# A minibinder against Halothiobacillus FliT

The target was FliT, a flagellar protein from Halothiobacillus. The binding site lay mostly on its helices, combining hydrophobic side chains with many lysines and arginines, and took in one short loop. The starting design, an 80-residue minibinder, met this surface with its second and third helices and the loop between them.

Target sequence, possibly one domain of the protein: MAAPLPSVLVDRLSLLQRLGSEVDAEAVLWLADRTGAHDETALNSIAEARRMIELTVDMAMAADYAEHPMVLAMRDEWEQRFARIKIEMKDKYKSLADSLQQQAQQTRAVRAYMSTQGASF

Starting binder: DGITREEIAEMVREEPDVPESDYEAVIDRVADGVRAVFPPGDGSPEEQRASARWYLEQAKKLAAIRRAYDALSDDDELDR

Folding the sequences together gives this model.
Amino acid sequence: MAAPLPSVLVDRLSLLQRLGSEVDAEAVLWLADRTGAHDETALNSIAEARRMIELTVDMAMAADYAEHPMVLAMRDEWEQRFARIKIEMKDKYKSLADSLQQQAQQTRAVRAYMSTQGASF
Amino acid sequence: DGITREEIAEMVREEPDVPESDYEAVIDRVADGVRAVFPPGDGSPEEQRASARWYLEQAKKLAAIRRAYDALSDDDELDR
């Protein structure tokens, strides 16, 4: 039977749940955005969440609650969330990089065709 | 006599959203893109600069994804 958590730890875990929803929402917007407008917001949300996780773990360790089921569940949930986001980031990176290479080849081919049509050699 | 790497570097340094740590990667990506579109002797400087601008915007997106990915990986891997 796990001892009850101090209210300050409960409040931190609740904040991390709300930040988790915010990070998920920002990741959706950021991954769909091809302009870069959401880049800074997404990075700041991730950095804020990481800082709060570290502070919460430090607090739990200092009070001897690091192995409490709610603390372990929080760490596991965030590890899984970051793993999902990393996969999506990697997929988006590869997709965009591939499209740049294809775009260059397509543009070069179109320019070569147009040059032939425009220059009656 | 197309756009030079130094001209591309100047474009990159003027971008407000590109941190210095990304400069070389962004410059390389832009240069590679322009050279893939314009073989030697092809394209006016104006055409090459327009293409470089387009590739710069795409390279910024790739660099931002890479920074976000590295931020997650660095912390997670250090804790393993």
């Amino acid at each position: 039977m796990a001892a009850p958590l101090p209210s300050v730890l409960v409040d931190r875990l609740s904040l991390l749940q709300r930040l988790g929803s915010e990070v998920d929402a920002e990741a959706v917007l950021w991954l769909a955005d091809r302009t870069g407008a959401h880049d800074e917001t997404a990075l700041n949300s991730i950095a804020e969440a990481r800082r709060m996780i570290e502070l919460t773990v430090d607090m739990a360790m200092a009070a001897d609650y690091a192995e409490h089921p709610m603390v372990l569940a929080m760490r596991d949930e965030w590890e899984q969330r970051f793993a999902r986001i990393k996969i999506e980031m990697k997929d988006k990176y590869k997709s965009l990089a591939d499209s740049l290479q294809q775009q260059a080849q397509q543009t070069r081919a179109v320019r070569a065709y147009m040059s032939t049509q425009g220059a009656s050699f | 006599d197309g756009i030079t790497r130094e001209e591309i570097a100047e474009m990159v340094r003027e971008e407000p959203d590109v941190p210095e740590s990304d400069y070389e990667a962004v410059i390389d990506r832009v240069a590679d893109g322009v050279r893939a579109v314009f073989p030697p002797g092809d394209g006016s400087p104006e055409e090459q600069r327009a293409s470089a601008r387009w590739y710069l915007e795409q390279a910024k997106k790739l660099a931002a994804i890479r920074r976000a990915y590295d931020a997650l990986s660095d912390d997670d891997e250090l804790d393993r």

All structures and binding effects described here were computed, not measured. Each step made one or two substitutions in the binder and compared the variant with the best design so far, called the reference.

## Helices 2 and 3 along the target's helical face

The first step, Ile65Thr/Tyr69Phe, was a probable impairment, and a large one. Ile65, in binder helix 3, had lain among the target's Trp30, Met89, Lys92 and Tyr93, and the smaller, polar threonine kept only Trp30 and Tyr93. At position 69, phenylalanine held on to the target's Lys86 but exchanged Met89 for Lys90. Both positions thus let go of Met89, a plausible cause of the drop, although this step could not divide the blame. The starting design remained the reference.

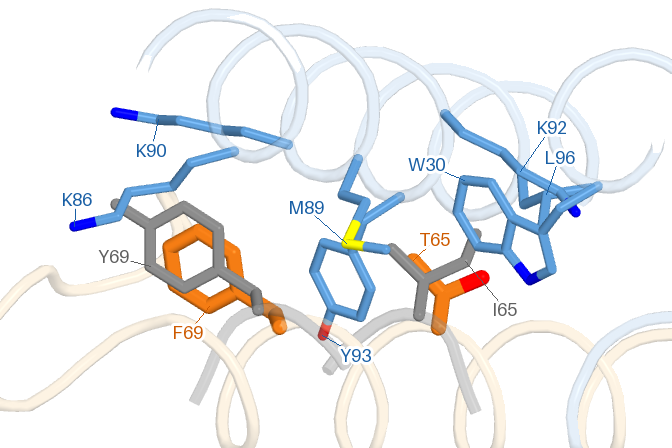
Ile65Thr/Tyr69Phe near the target's Trp30, Met89 and Tyr93, with old side chains gray, new ones orange and target residues blue. Dashes in these pictures mark polar contacts in a single prediction; the text follows the consensus of the predictions, so the two can differ.

With Gly33Leu in place, predicted binding stayed level. Gly33, in helix 2, had only grazed the target's Ala104, whereas leucine reached Leu100. The binder's Tyr55 also gained a hydrogen bond to Gln103 of the target. These additions brought no evident benefit, and the leucine was not kept.

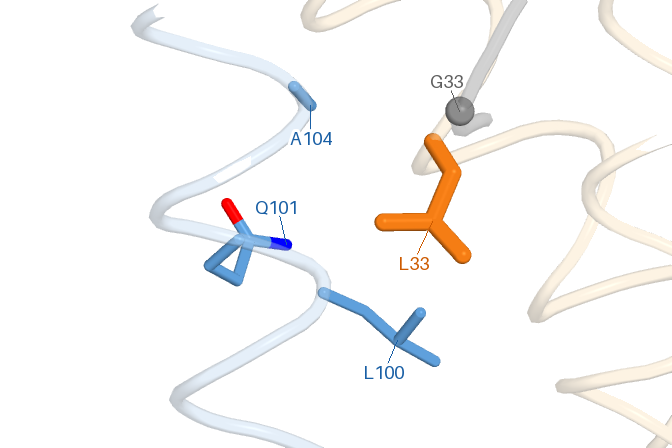
Gly33Leu with the target's Leu100, Gln101 and Ala104.

Modeling suggested that, upon Gln58Met/Asp76Ala, the binder retained its affinity. Methionine rested against the target's Leu100 just as glutamine had, while the binder's Lys61 slipped off the target's Leu96. Asp76, in the binder's C-terminal tail, had scarcely reached Phe82 of FliT, and alanine found no stable partner. With so little changed, the reference stood.

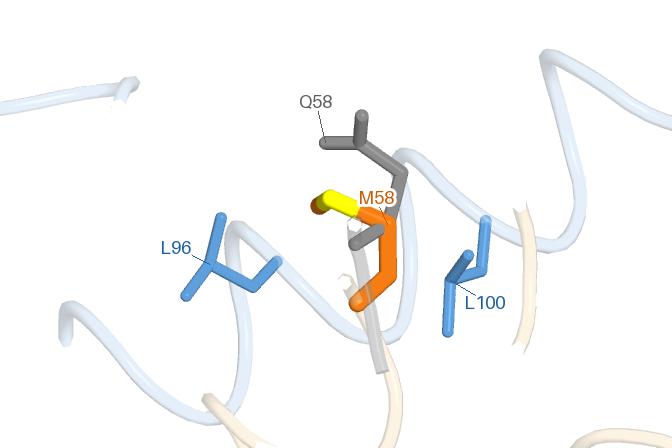
Gln58Met beside the target's Leu96 and Leu100.

Predicted binding strength for the Lys61Glu/Ile65Leu variant was lower than for the reference. Lys61, in helix 3, had hydrogen-bonded to the backbone of Arg34 in the target's loop and leaned on Thr35 and Leu96. Glutamate still touched Arg34 and Leu96, but it cannot donate that bond, and it brought negative charge toward the target's Asp39. Leucine at 65, though as large as isoleucine, lost Met89. Either change could have done the harm, and both were discarded.

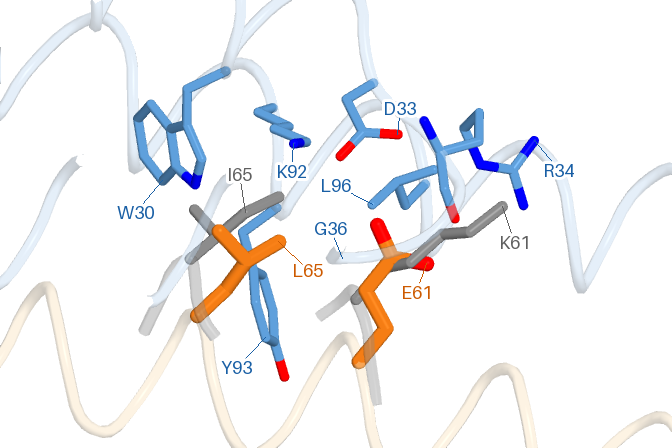
Lys61Glu/Ile65Leu among the target's Trp30, Arg34, Lys92, Tyr93 and Leu96.

The binder with Phe38Tyr/Lys61Arg was predicted to outbind the reference. Tyr38, in the loop after helix 2, lay against the target's Arg111 as phenylalanine had. Arg61 left the target's loop and formed a salt bridge with Asp39, keeping Leu96 but approaching the like-charged Lys92. Nearby in the binder's loop region, Val37 gained a backbone hydrogen bond to Arg111, while Glu47 lost its salt bridge to that residue. The longer reach of arginine toward Asp39 is an attractive explanation, but the tyrosine may have contributed. This variant became the reference.

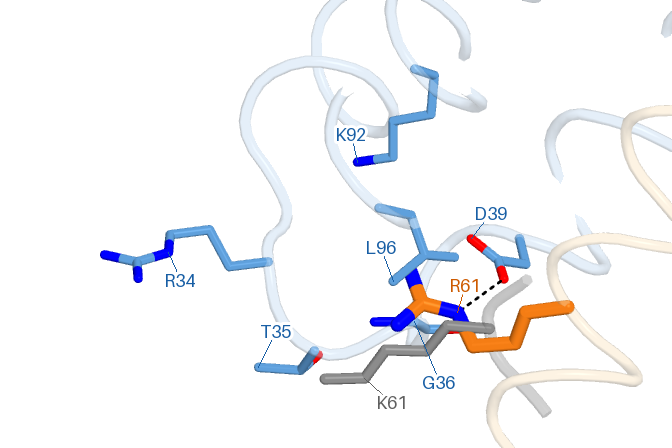
Lys61Arg with the target's Arg34, Asp39, Lys92 and Leu96.

The binder bearing Gly33Leu, now on this new background, outperformed the reference in the prediction. Leucine again replaced a marginal touch on the target's Ala104 with packing against Leu100. The binder's Arg66 settled onto the target's Tyr93, and Val37 gave up its bond to Arg111. Covering an exposed leucine with another is sensible chemistry, as is replacing glycine in a helix. Yet the same contact had earned nothing earlier, so the benefit apparently depended on the background, for reasons the contacts leave unclear. Leu33 was carried forward with Tyr38 and Arg61.

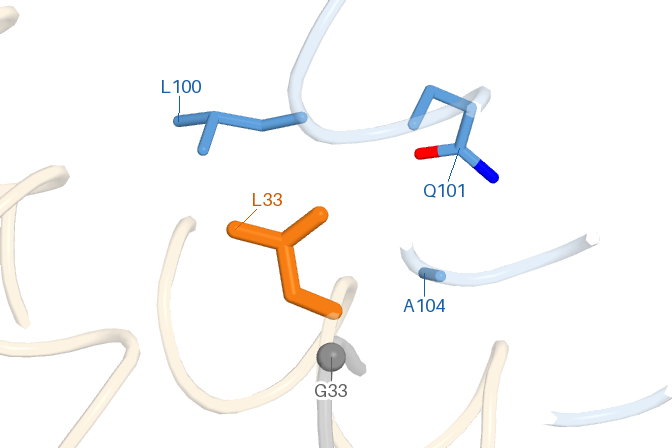
Gly33Leu on the Tyr38/Arg61 background, near the target's Leu100 and Ala104.

## The binder's tail and the length of helix 3

Leu78Phe, in the tail, was probably a wash. Leucine had brushed the target's Ile53, Arg75 and Glu79. Phenylalanine lay in quite another place, against Lys90 and Tyr93, with a backbone hydrogen bond to Lys90, and the binder's Glu77 paired with the target's Lys86. A tail that can move so far to no effect is probably loosely held. The reference was unchanged.

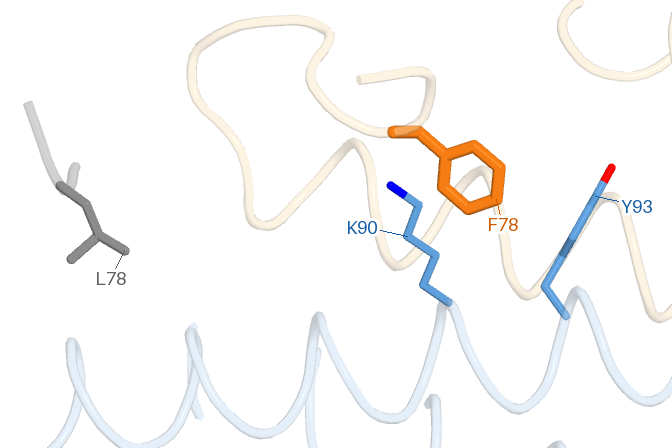
Leu78Phe near the target's Lys90 and Tyr93, with the old binder superposed on the new pose.

With Tyr55His in place, computed binding held steady. Tyr55, early in helix 3, had covered the target's Leu100 and Ala104 and hydrogen-bonded to Gln103, while the shorter histidine made no lasting contact. Backbone bonds from the binder's Val37 to Arg111 and from its Ala71 to Arg50 may have compensated, or the tyrosine may simply have contributed little. Histidine was not adopted.

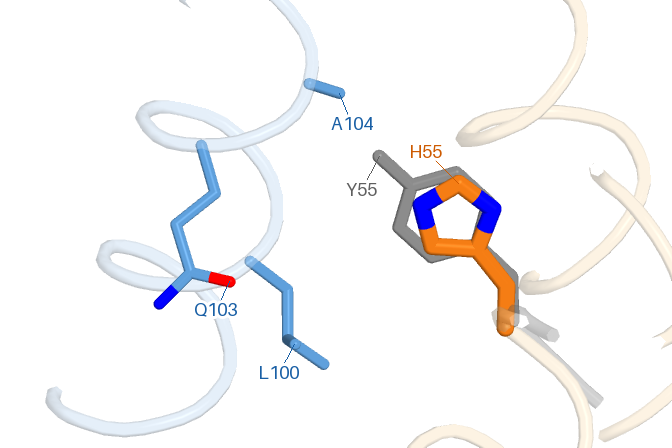
Tyr55His with the target's Leu100, Gln103 and Ala104.

Modeling suggested that, upon Tyr69Pro/Leu72Ser, the binder lost much of its affinity. Tyr69 had rested on the target's Lys86 and Met89, and Leu72 had filled the space bounded by Ile46, Arg50, Phe82, Lys86 and Met89. The variant could not be placed reliably, so its contacts cannot be read. Proline tends to break a helix, and serine is too small and polar for such a pocket, so either could have undone this end of the interface. Neither was kept.

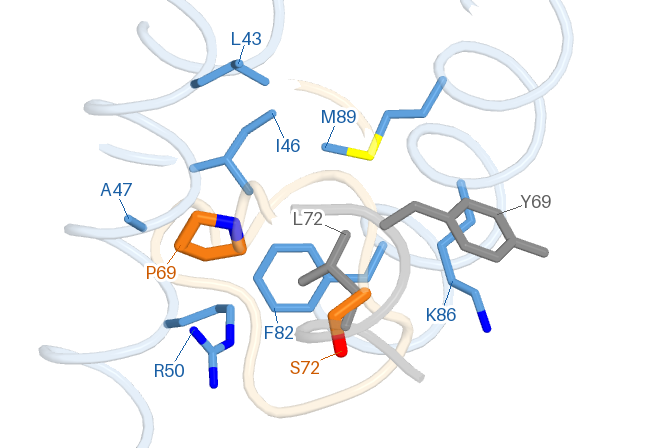
Tyr69Pro/Leu72Ser laid onto the earlier design's pose, near the target's Ile46, Arg50, Phe82, Lys86 and Met89.

Predicted binding strength for the Tyr69Phe variant was level with the reference, which kept its tyrosine. The phenyl ring lay on the target's Lys86 and Met89 as before, suggesting that the hydroxyl was dispensable. This also pointed to Ile65Thr as the likelier culprit in the first step, although the background had changed since then.

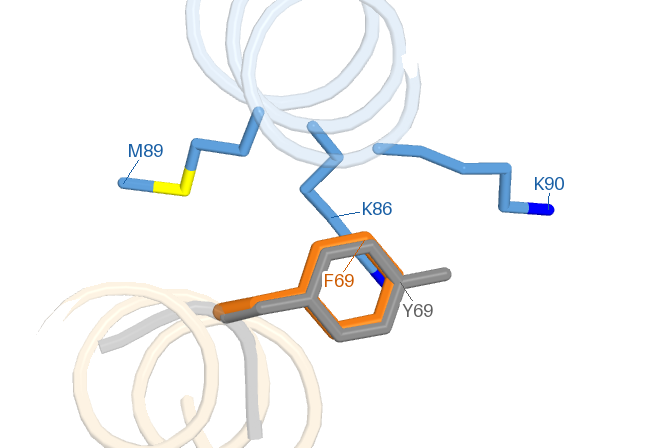
Tyr69Phe beside the target's Lys86, Met89 and Lys90.

The binder with Arg29Glu/Arg61Lys was expected to bind less well than the reference. Arg29, in helix 2, had hydrogen-bonded to the target's Tyr93, and the shorter, oppositely charged glutamate engaged nothing consistently. Lys61 returned to the backbone of the target's Arg34 and to Thr35, abandoning Asp39 and Leu96. Both positions had lost a polar partner, so the cost could not be assigned to one. The arginines stayed.

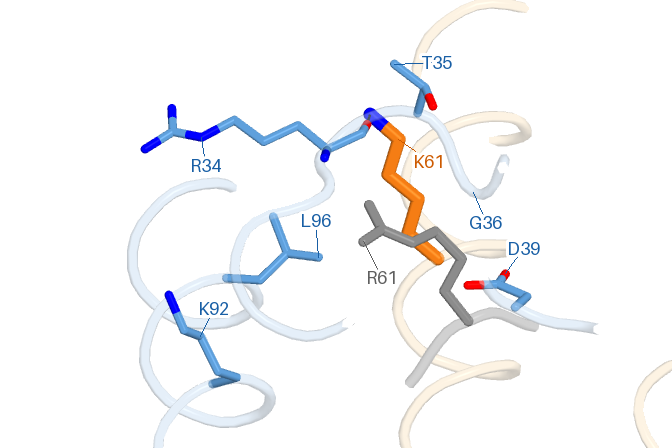
Arg61Lys with the target's Arg34, Thr35, Asp39 and Leu96.

The binder bearing Ala71Ile also underperformed the reference in the model. Ala71, near the end of helix 3, had only just reached the target's Arg50. Isoleucine made a backbone hydrogen bond to that residue, but the binder's neighboring Leu72 lost its packing against it. The bond needs no particular side chain and had already appeared with alanine. A bulky, β-branched residue may sit poorly at this helix end, and it was rejected.

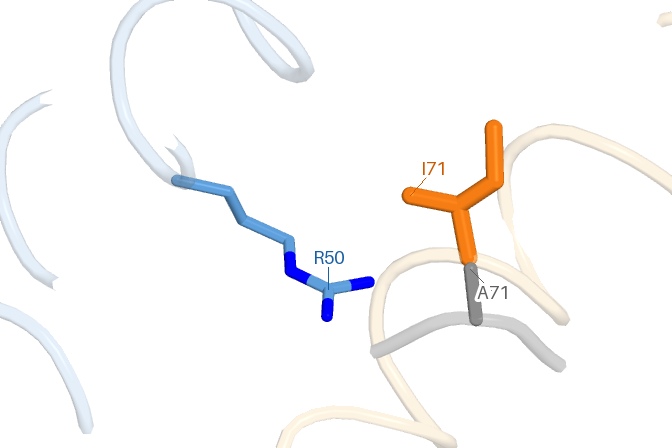
Ala71Ile next to the target's Arg50.

Arg66Trp, in helix 3, probably made no difference to binding. Tryptophan lay on the target's Tyr93 as arginine had, and the binder's Tyr69 picked up Lys90. Both side chains offer a flat group to an aromatic ring, which may explain why they were interchangeable. Arg66 was retained.

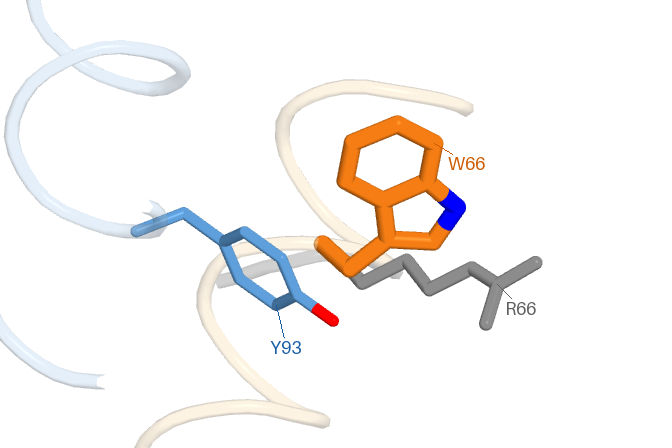
Arg66Trp against the target's Tyr93.

With Arg66Pro/Arg80Phe in place, predicted binding fell. Proline still touched the target's Tyr93, and the binder's last residue traded contact with Glu79 for a backbone hydrogen bond to Arg75. A few contacts were even added along helix 3, so lost packing hardly explains the result. Proline may have strained the helix, or removing both arginines may have mattered. The pair was dropped.

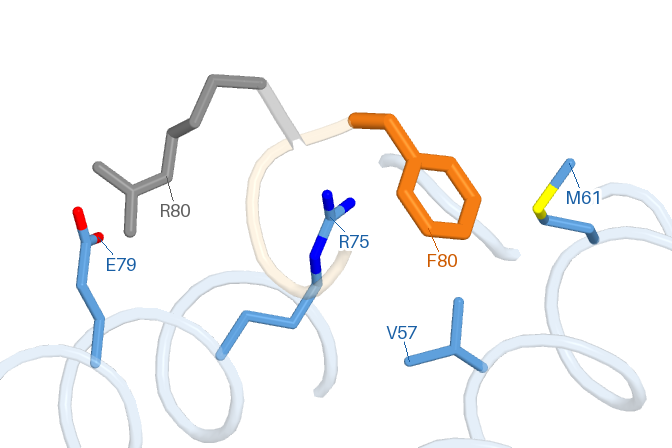
Arg80Phe near the target's Val57, Met61, Arg75 and Glu79.

## The charged partners and the patch around the target's Met89

Modeling suggested that, upon Asp42Asn/Arg61Lys, the binder lost affinity. In the binder's loop, Asp42 had formed a salt bridge with the target's Arg111, which neutral asparagine reduced to a hydrogen bond. Lysine at 61 made only glancing contact with the target's Thr35, Gly36, Asp39 and Leu96. Salt bridges in separate parts of the site had gone together, and their shares remained unknown. The reference stood.

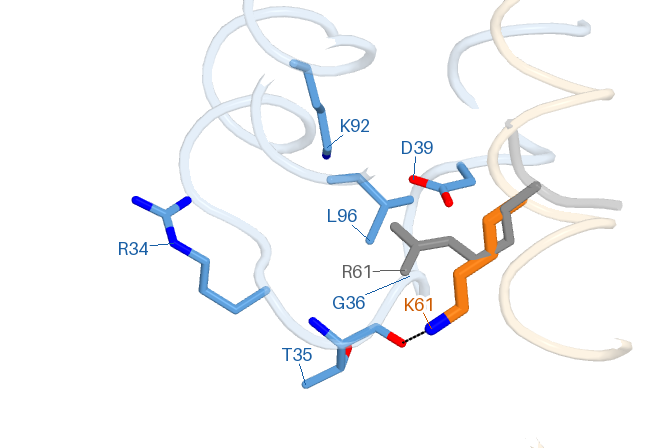
Arg61Lys near the target's Thr35, Gly36, Asp39 and Leu96.

Predicted binding strength for the Ile65Phe/Ala68Leu variant was far lower than for the reference. Phe65 kept the target's Trp30 and Tyr93 and added Lys92 and Leu96, but lost Met89. Ala68, a turn further along helix 3, had touched only Met89, while leucine also reached the target's Trp30, Ala42, Leu43 and Ile46. Meanwhile the binder's Arg61, Arg66 and Leu72 came away from Leu96, Tyr93 and Arg50, respectively. The added bulk probably overfilled a snug region and shifted the helix, so that more contacts meant a worse fit. Neither substitution was kept.

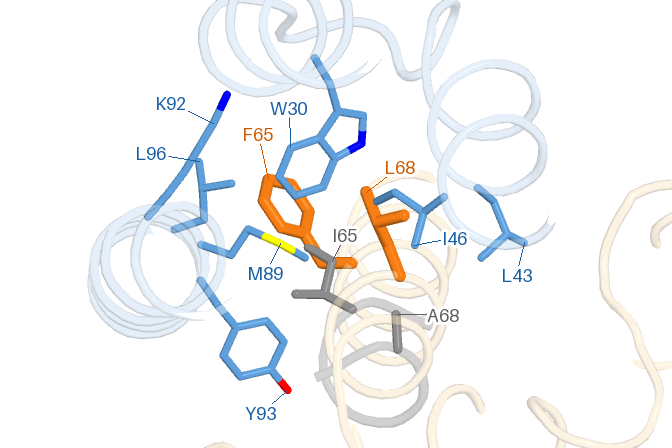
Ile65Phe/Ala68Leu among the target's Trp30, Leu43, Ile46, Met89 and Tyr93.

The binder with Arg61Lys/Leu72Asp was predicted to fall far short of the reference and was set aside. Lysine again failed to bridge to the target's Asp39. Aspartate at 72 held none of leucine's contacts, even with the target's Arg50 and Lys86 available as counter-charges. The other pairs containing Arg61Lys had cost less, which suggests that much of the damage came from putting a charge where leucine had met Ile46, Phe82 and Met89.

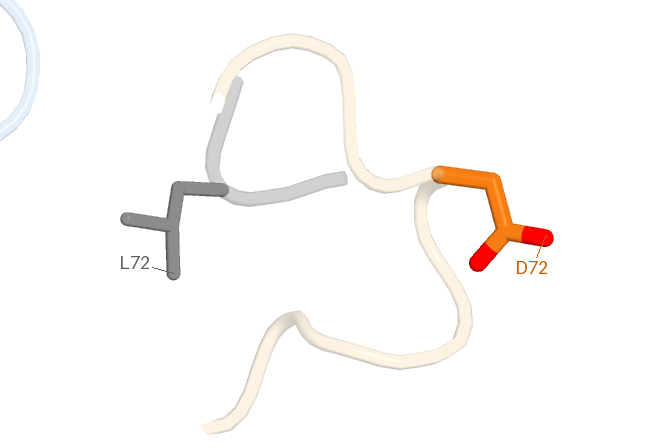
Leu72Asp with the old binder superposed on the new pose, where no target residue is close enough to be drawn.

## Positions facing the target's Arg111 and Arg50

The binder bearing Tyr38Trp performed like the reference in the prediction. Tryptophan lay against the target's Arg111 as tyrosine had, and the binder's Val37 regained its backbone bond to that arginine. Phenylalanine had made the same packing contact, so an aromatic face seemed to suit this loop position, with no reward for a larger ring. Tyr38 stayed.

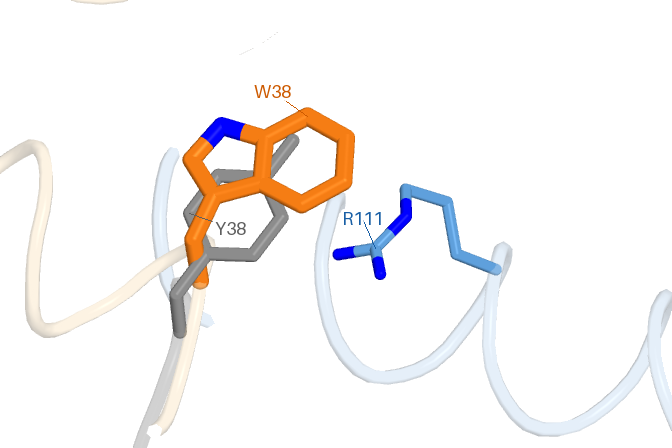
Tyr38Trp against the target's Arg111.

Ala71Val was a probable impairment and was not kept. Valine both touched the target's Arg50 and made the backbone hydrogen bond to it, where alanine had hardly engaged it. The contacts therefore do not explain the loss. Valine and isoleucine share β-branching and favor helices less than alanine does, which would fit both results at this position.

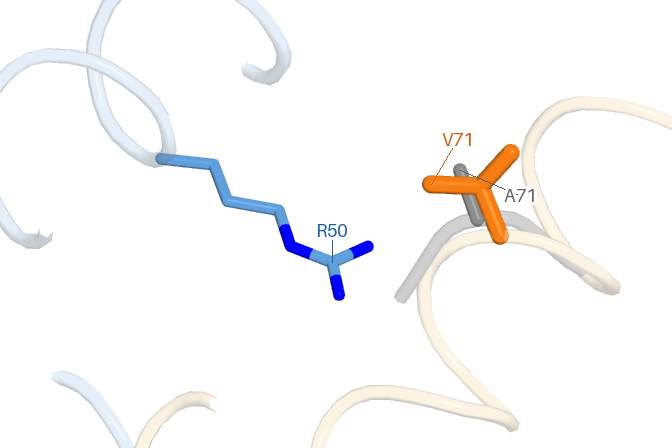
Ala71Val next to the target's Arg50.

## The complete interface

The best design was the reference established at the sixth step, carrying Gly33Leu/Phe38Tyr/Lys61Arg. It was predicted to bind far better than the starting design, and its interface was modeled with confidence.

Final binder: DGITREEIAEMVREEPDVPESDYEAVIDRVADLVRAVYPPGDGSPEEQRASARWYLEQAKRLAAIRRAYDALSDDDELDR

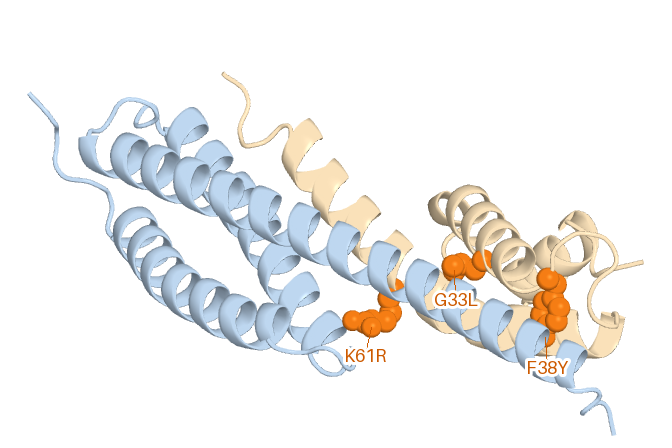
The whole final complex, with the target pale blue, the binder pale orange and the side chains that differ from the start as orange spheres.

The predictions favor a binder whose third helix fits closely over the target's Met89 and its neighbors. That means leucine at 72 toward the target's Ile46 and Phe82, isoleucine at 65 between Trp30, Met89 and Tyr93, an aromatic ring at 69, and small alanines at 68 and 71. Positions 65, 68 and 72 were only changed in pairs, so their individual weights are inferred. Leucine at 33, against the target's Leu100, helped once Tyr38 and Arg61 were present.

Around this core, the predictions favor arginine at 61 for the target's Asp39, aspartate at 42 and an aromatic residue at 38 for Arg111, and arginine at 29 for Tyr93, though the charged residues were likewise never tested alone. Binder positions 55, 58, 66, 76 and 78 each tolerated a replacement without gain. The changes to avoid appear to be proline within helix 3, polar or charged residues at 65 and 72, added bulk at 65 and 68 together, β-branching at 71, and loss of the salt bridges to the target's Asp39 and Arg111.